# Mutational analysis of a nanobody designed against IorB

The target was the archaeal indolepyruvate oxidoreductase subunit IorB.

Target sequence: MKYNIQLVGVGGQGVLLASTVLGNAAVSEGLEVAMSEVHGMAQRGGSVQCSVRFGHEIYSPLIPAGGADLLLGFEPAETLRNITSVSQNSFIITNTSPIIPISVSIGQGVYPPLDEILDALRSVNEKVIAIDATARAIEAGRAITANAVLIGAIAAVKGFPLSRQRVLDALLDAVPTKAQDVNIRAFDLGYNEVKDR

Starting nanobody, numbered sequentially along the chain: EVQLLESGGGLVQPGGSLRLSCAASGFTPRIYASSWVRQAPGKGPEWVSGIIESSGTTYYADSVKGRFTISRDNSKNTLYLQMNSLRAEDTAVYYCAKELLDNEFQDDEEYRGQGTLVTVSS

Predicted structure:
Amino acid sequence: MKYNIQLVGVGGQGVLLASTVLGNAAVSEGLEVAMSEVHGMAQRGGSVQCSVRFGHEIYSPLIPAGGADLLLGFEPAETLRNITSVSQNSFIITNTSPIIPISVSIGQGVYPPLDEILDALRSVNEKVIAIDATARAIEAGRAITANAVLIGAIAAVKGFPLSRQRVLDALLDAVPTKAQDVNIRAFDLGYNEVKDR
Amino acid sequence: EVQLLESGGGLVQPGGSLRLSCAASGFTPRIYASSWVRQAPGKGPEWVSGIIESSGTTYYADSVKGRFTISRDNSKNTLYLQMNSLRAEDTAVYYCAKELLDNEFQDDEEYRGQGTLVTVSS
């Protein structure tokens, strides 16, 4: 089996943490893993893309067009920008809290209304889960844990091949001990929002 | 190092209003999110309101929705909480907190001020 996850967002949202957690969870289940950070080094609000592939006979981290089983979007416009990575049978999970890029803030562009972004996603895919992961993270106690909310949401997707506990353990191993309680709450909020969908 | 200083607390009657301020001074790092947290006597901390710095998106606890408004003035490095229709249960020490950008592995604690006391009493 092979499972391909495309993670997208803006620098600082925890795309790298989420990819690390998912990769480590897959290793803990005895699977082969290939990972990459495609866009990279933009730490100041630029686009970030990570790929995580796991299963058997994984030779490359690259996901071809339409080849993602799941697109995880930390930022709504970034989710839409990467729609070519999925097929009609893919899951799309997107945060609904926007991060307005500096170019828009200084008048060099337009950020689309959220409704238009969600309509566009749903026009090409029937498995779209929109979650306000930022609101759930704040409810859990820290806005930075929006990544943990989204990791919890992934773990609840129907047919997701990694166990909830392996994903949770990998998350807790990736954060300091003093942050574990807030990350458990954030994870559970995301998991519970998706588990019956 | 950044220092956060809350102000604007005081004694107010029920139904009254206060505006809290949180001024940042010193070296100001890039901030992901700013929030207000309160702690009533004998209780644990309660998150009140937050704002994502890049987008300006605001969030509120159910207990304060419609009564409190979070805002910021980035030219003054100041976060505000406008509190209207105050109730006795709003009595607490109010703290501002700031989450660093580029802290996705949560290695750094958020910055927090010393707090300002709000007392709502007849």
């Amino acid at each position: 089996m092979k499972y391909n996850i495309q993670l997208v967002g803006v620098g600082g949202q925890g795309v790298l943490l989420a990819s690390t957690v998912l990769g480590n969870a897959a290793v803990s289940e005895g699977l082969e893993v290939a990972m990459s950070e495609v866009h990279g080094m933009a730490q100041r609000g630029g686009s970030v893309q990570c790929s995580v592939r796991f299963g058997h006979e994984i030779y490359s981290p690259l996901i071809p067009a339409g080849g993602a089983d799941l697109l995880l979007g930390f930022e709504p416009a970034e989710t839409l920008r990467n729609i070519t990575s999925v097929s009609q049978n893919s899951f799309i999970i997107t945060n609904t809290s926007p991060i307005i890029p500096i170019s828009v803030s200084i008048g060099q562009g337009v950020y689309p209304p959220l409704d238009e972004i969600l309509d566009a996603l749903r026009s090409v895919n029937e498995k779209v889960i929109a979650i306000d992961a930022t609101a759930r993270a704040i409810e859990a106690g820290r806005a930075i844990t929006a990544n943990a909310v989204l990791i919890g949401a992934i773990a609840a997707v129907k047919g997701f091949p990694l166990s909830r506990q392996r994903v949770l353990d990998a998350l807790l191993d990736a954060v300091p001990t003093k942050a574990q309680d807030v990350n458990i709450r954030a994870f559970d909020l995301g998991y519970n929002e998706v588990k019956d969908r | 190092e950044v220092q956060l200083l809350e102000s604007g607390g005081g004694l107010v009657q029920p139904g009254g209003s206060l505006r809290l301020s949180c001024a940042a001074s010193g070296f100001t790092p890039r901030i992901y999110a700013s929030s207000w947290v309160r702690q009533a006597p004998g209780k644990g901390p309660e998150w009140v309101s937050g704002i994502i710095e890049s987008s300006g998106t605001t969030y509120y606890a159910d207990s304060v929705k419609g009564r409190f408004t979070i805002s910021r003035d980035n030219s003054k490095n100041t976060l505000y909480l406008q509190m209207n229709s105050l109730r006795a249960e709003d009595t607490a020490v109010y703290y501002c907190a700031k989450e660093l950008l580029d802290n996705e592995f949560q290695d750094d604690e958020e910055y927090r001020g010393q707090g300002t006391l709000v007392t709502v009493s007849s």

All structures and binding outcomes were predicted in silico from a model's assessment of the interface, and none was measured.

## 1. A33M

The first mutation replaced A33 in the nanobody's CDR1, which only grazed target A143, with methionine. It was computed to be strongly favorable, and the mutant became the current lead. M33 packed against target I138 and A143, suggesting that its longer nonpolar chain filled space that alanine could not reach. Binder E104 also gained hydrogen bonds to target G12, although binder Y32 and I52 lost packing contacts.

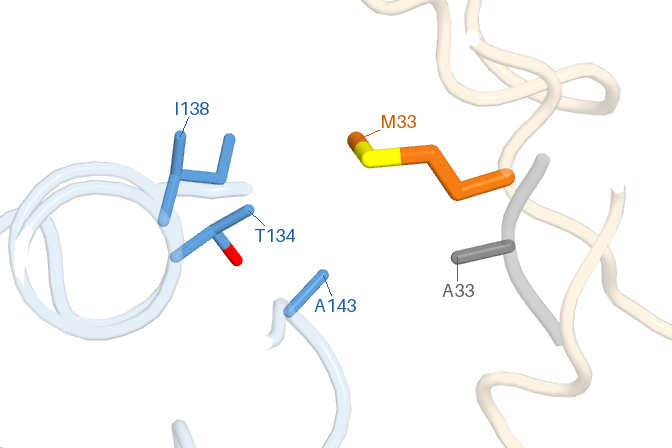
A33M beside target T134, I138 and A143, with the old side chain gray, the new one orange and target residues blue. Throughout, dashed lines are the polar contacts of just the one model drawn; the description keeps to bonds found in a majority of the models.

## 2. N103L

N103 in CDR3, which rested against target I144, was changed to leucine. The mutation was computed to be strongly unfavorable and was discarded. L103 touched target Q13, I144 and N147, and its backbone bonded to G12 and N147. However, neighboring binder E104 lost its hydrogen bonds to target G12, so accommodating leucine may have disturbed more valuable interactions.

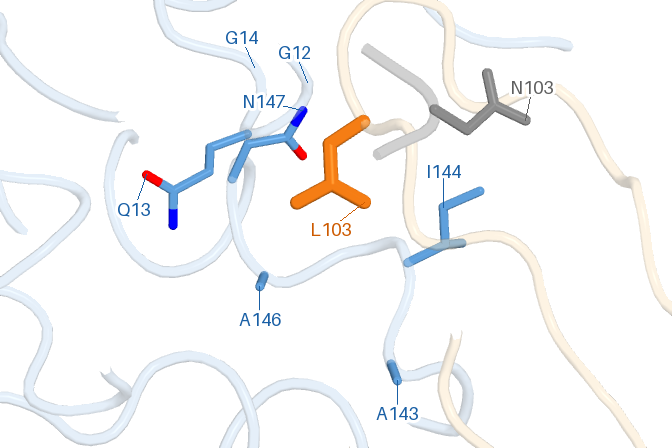
N103L with target G12, Q13, I144 and N147.

## 3. F105P

Proline replaced F105, a CDR3 residue whose ring lay on the helical target residues L16 and L17. This was computed to be highly unfavorable, and the current lead stood. P105 made no lasting contact, while binder E104 lost hydrogen bonds to target G12 and N147. Proline probably both removed hydrophobic cover and distorted the loop.

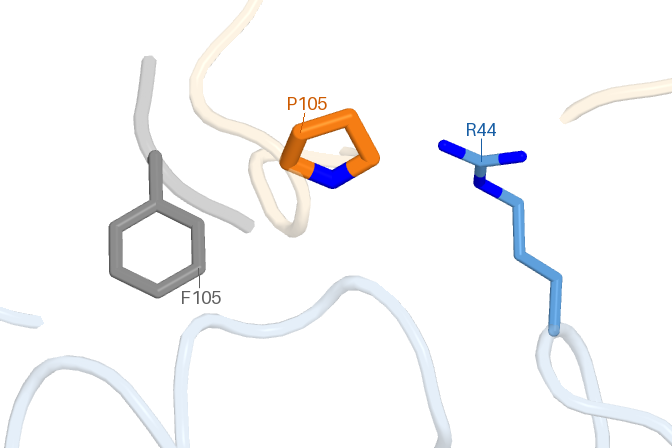
F105P with target R44, the old binder superimposed on the new pose.

## 4. R30Y and Y59M

This mutant combined R30Y in CDR1 with Y59M in CDR2. R30 had leaned on target R44 despite their like charges, while Y59 had hydrogen-bonded to target S97 and covered T134, A135 and I138. Computed to be strongly unfavorable, the pair was dropped. The mutant could not be placed reliably on the target, and the effects of the two mutations could not be separated.

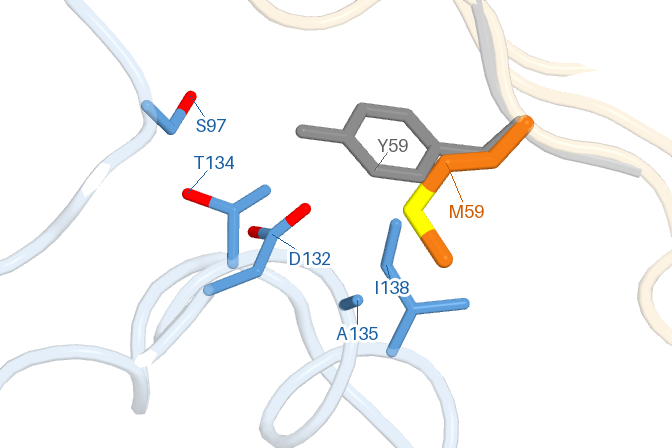
Y59M with target S97, D132, T134, A135 and I138, the mutant superimposed on the earlier pose.

## 5. Y59T

Binder Y59, with its bond to target S97 and its packing on the T134 helix, was next mutated alone to threonine. The change was computed to be strongly unfavorable and was not kept. The binding arrangement was again uncertain. Threonine retains a hydroxyl, so tyrosine's reach and aromatic surface were probably what mattered.

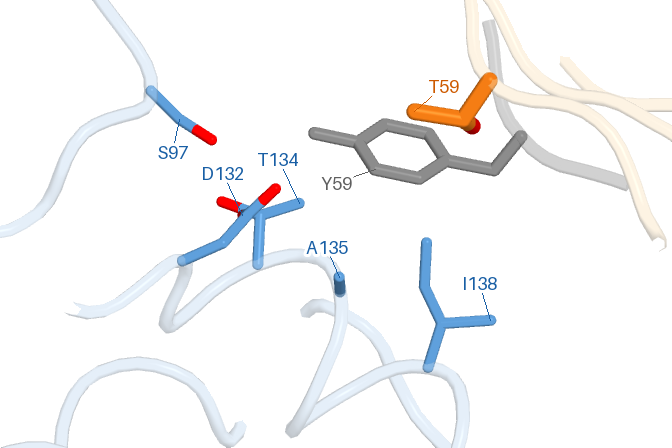
Y59T with target S97, D132, T134, A135 and I138.

## 6. I31Y

In CDR1, I31 touched target I99 and was exchanged for tyrosine. The exchange was computed to be essentially neutral, so isoleucine stayed. Y31 met the same target residue, and its ring apparently added little.

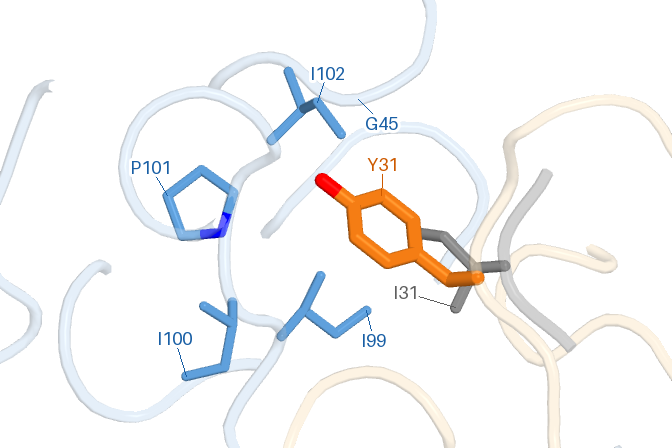
I31Y near target I99, I100, P101 and I102.

## 7. Q106S

Q106 in CDR3 packed against target I144 and T145 and hydrogen-bonded to N147 and N183. Shortening it to serine was computed to be highly unfavorable, leaving the current lead in place. S106 held no stable contact, and binder E104 lost its backbone bond to target N147. Serine, though polar, was presumably too short to reach glutamine's partners.

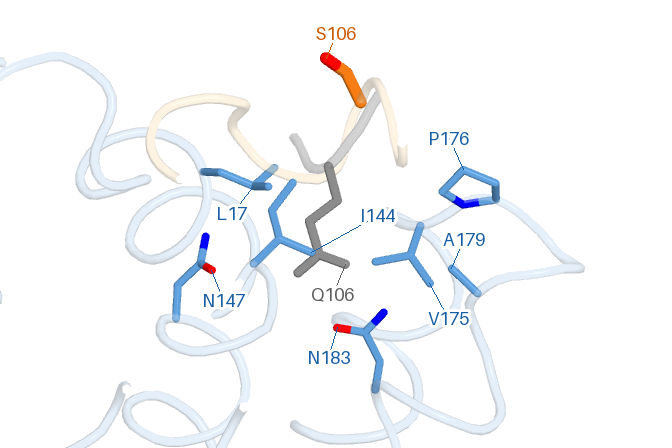
Q106S with target I144, N147, V175 and N183.

## 8. S54D and F105W

S54D altered a CDR2 residue that just brushed target I100, while F105W enlarged the CDR3 ring lying on target L16 and L17. Together they were computed to be favorable, and both joined A33M in the current lead. D54 packed against target I100 and bonded to its backbone, W105 retained both leucine contacts, and binder Q106 now reached target V175. The new hydrogen bond, the broader ring or both could have supplied the gain.

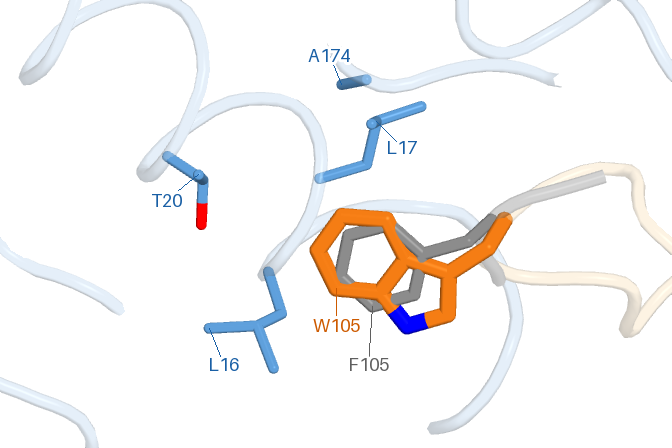
F105W with target L16, L17, T20 and A174.

## 9. N103T

Threonine replaced binder N103, which now shared a backbone hydrogen bond with target G12. This mutation was computed to be unfavorable and was set aside. T103 kept that bond and touched target I144, but binder E104 lost its packing on target G12 and its bond to N147. As with leucine, extra packing here seemed to come at the neighbor's expense.

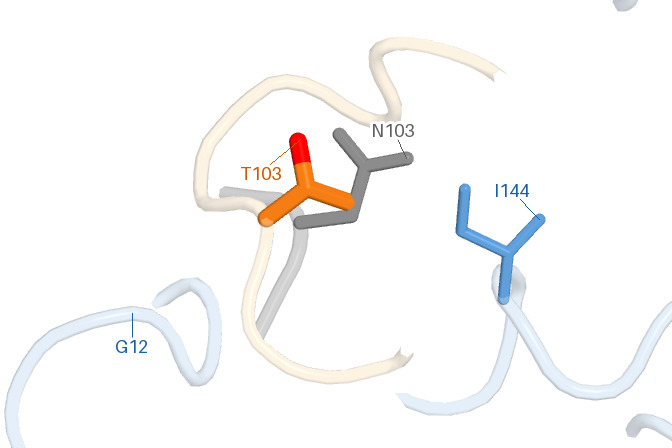
N103T with target G12 and I144.

## 10. I31R

Binder I31, still against target I99, was changed to arginine. The effect was computed to be about neutral, and the current lead was retained. R31 also touched I99, suggesting that this contact needed only some hydrocarbon surface, which isoleucine, tyrosine and arginine all offer.

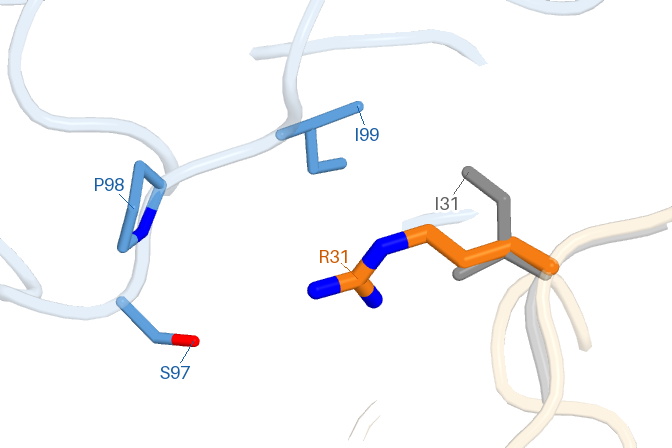
I31R with target S97, P98 and I99.

## 11. Q106G

Glycine removed the side chain of binder Q106, which had touched target I144, T145 and V175 and bonded to N147 and N183. The removal was computed to be strongly unfavorable and was rejected. G106 had no persistent partner, and binder E104 lost bonds to target L17 and N147. Glutamine likely both engaged the target and steadied CDR3.

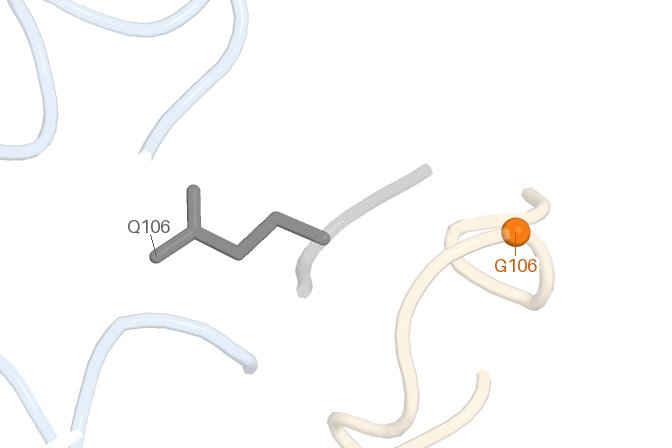
Q106G, with the old binder superimposed on the new pose and no target residue near enough to draw.

## 12. D54N

D54 in CDR2, which touched target I100 and bonded to its backbone, was converted to asparagine. This was computed to be favorable, and the mutant became the current lead. N54 preserved both interactions and added packing against target I99. A neutral amide probably suited this isoleucine-rich loop better than a carboxylate, which is costly to withdraw from water.

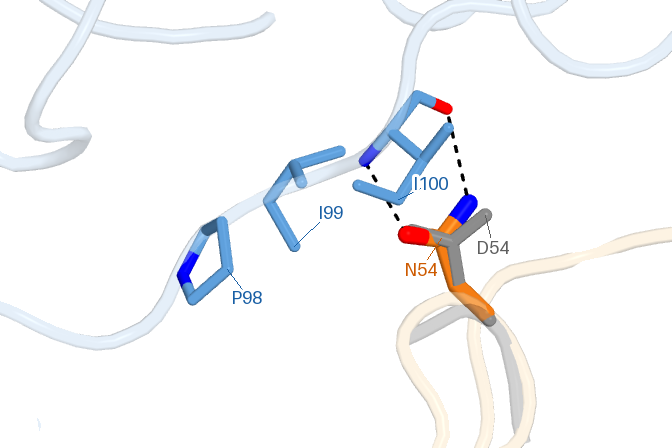
D54N with target P98, I99 and I100.

## 13. Q106G with N54 present

Q106G was repeated on the updated lead, where glutamine still contacted target I144, T145, N147, V175 and N183. It was computed to be unfavorable, though less severely than before, and Q106 stayed. G106 again lacked stable contacts, and binder N103 and E104 lost backbone bonds to target G12. New packing of binder W105 on target V175, and of binder M33 on target I138, may have softened the loss.

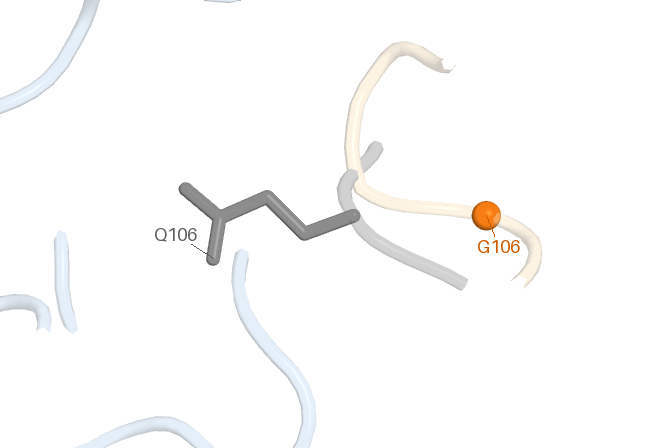
Q106G in the N54 background, with the old binder superimposed on the new pose and no target residue near enough to draw.

## 14. S55L

S55 in CDR2 sat against target I100 and was replaced by leucine. The mutation was computed to be strongly unfavorable and was not carried forward. L55 touched target P98 and I100, while binder N54 lost contact with target I99. The bulkier side chain may have displaced its neighbor, but the contacts did not account for so large a penalty.

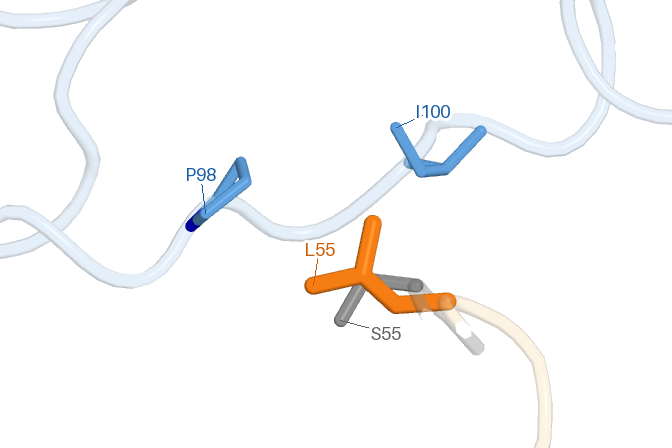
S55L with target P98 and I100.

## 15. P29N

P29 in CDR1, which had no consistent contact with the target, was mutated to asparagine. Computed to be roughly neutral, the change was not adopted. N29 likewise stayed off the target, which probably explained the tolerance.

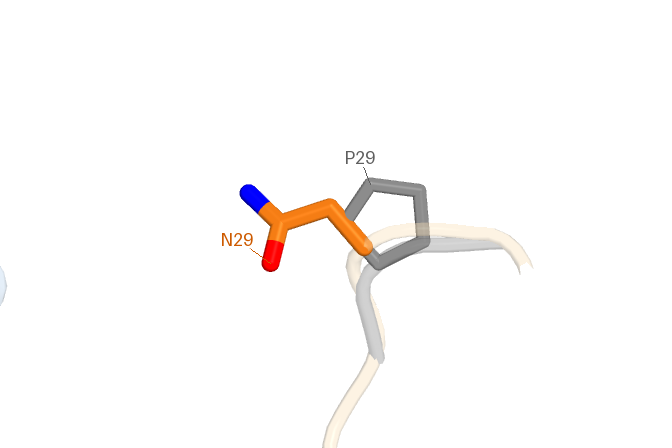
P29N, with no target residue near enough to draw.

## 16. D102Q

Glutamine replaced D102, a CDR3 residue resting on target G12. The result was computed to be about neutral, and the current lead remained. Q102 instead bonded to the backbone of target G11. Binder E99 gained contacts with target A143 and I144, while binder E109 lost its salt bridge to target K178, so gains and losses may have canceled.

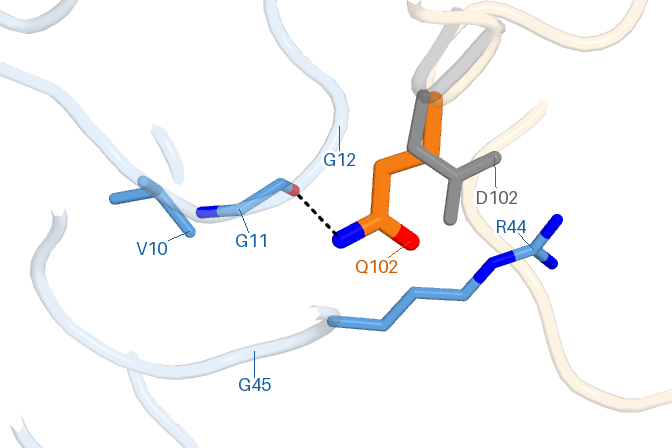
D102Q with target G11, G12 and R44.

## The resulting design and the target's preferences

The best design was mutant 12, carrying A33M, S54N and F105W relative to the start. It was computed to be far more favorable than the starting nanobody, with a confidently predicted interface.

Final sequence: EVQLLESGGGLVQPGGSLRLSCAASGFTPRIYMSSWVRQAPGKGPEWVSGIIENSGTTYYADSVKGRFTISRDNSKNTLYLQMNSLRAEDTAVYYCAKELLDNEWQDDEEYRGQGTLVTVSS

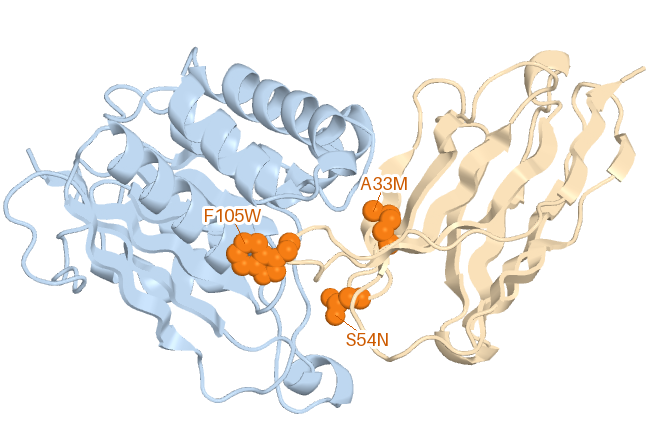
The whole final complex, with the target pale blue, the binder pale orange and side chains differing from the start as orange spheres.

The predictions favored a CDR3 built around E104, W105 and Q106. Binder E104 was never mutated, but it bonded to the target backbone at G12 and from G14 to L17, and every unfavorable CDR3 mutation cost it some contact. Position 105 called for an aromatic ring over target L16 and L17, and position 106 for a long polar side chain reaching target N147 and N183.

Outside CDR3, the predictions favored methionine at binder position 33 against target A143, tyrosine at 59 along the target's T134 helix, and a neutral amide over an acid at 54, beside target I99 and I100. Binder positions 29, 31 and 102 tolerated the mutations tried without benefit. The changes to avoid in the binder, on these predictions, were proline at 105, shortening Q106 or Y59, leucine or threonine at 103, and leucine in place of the small serine at 55.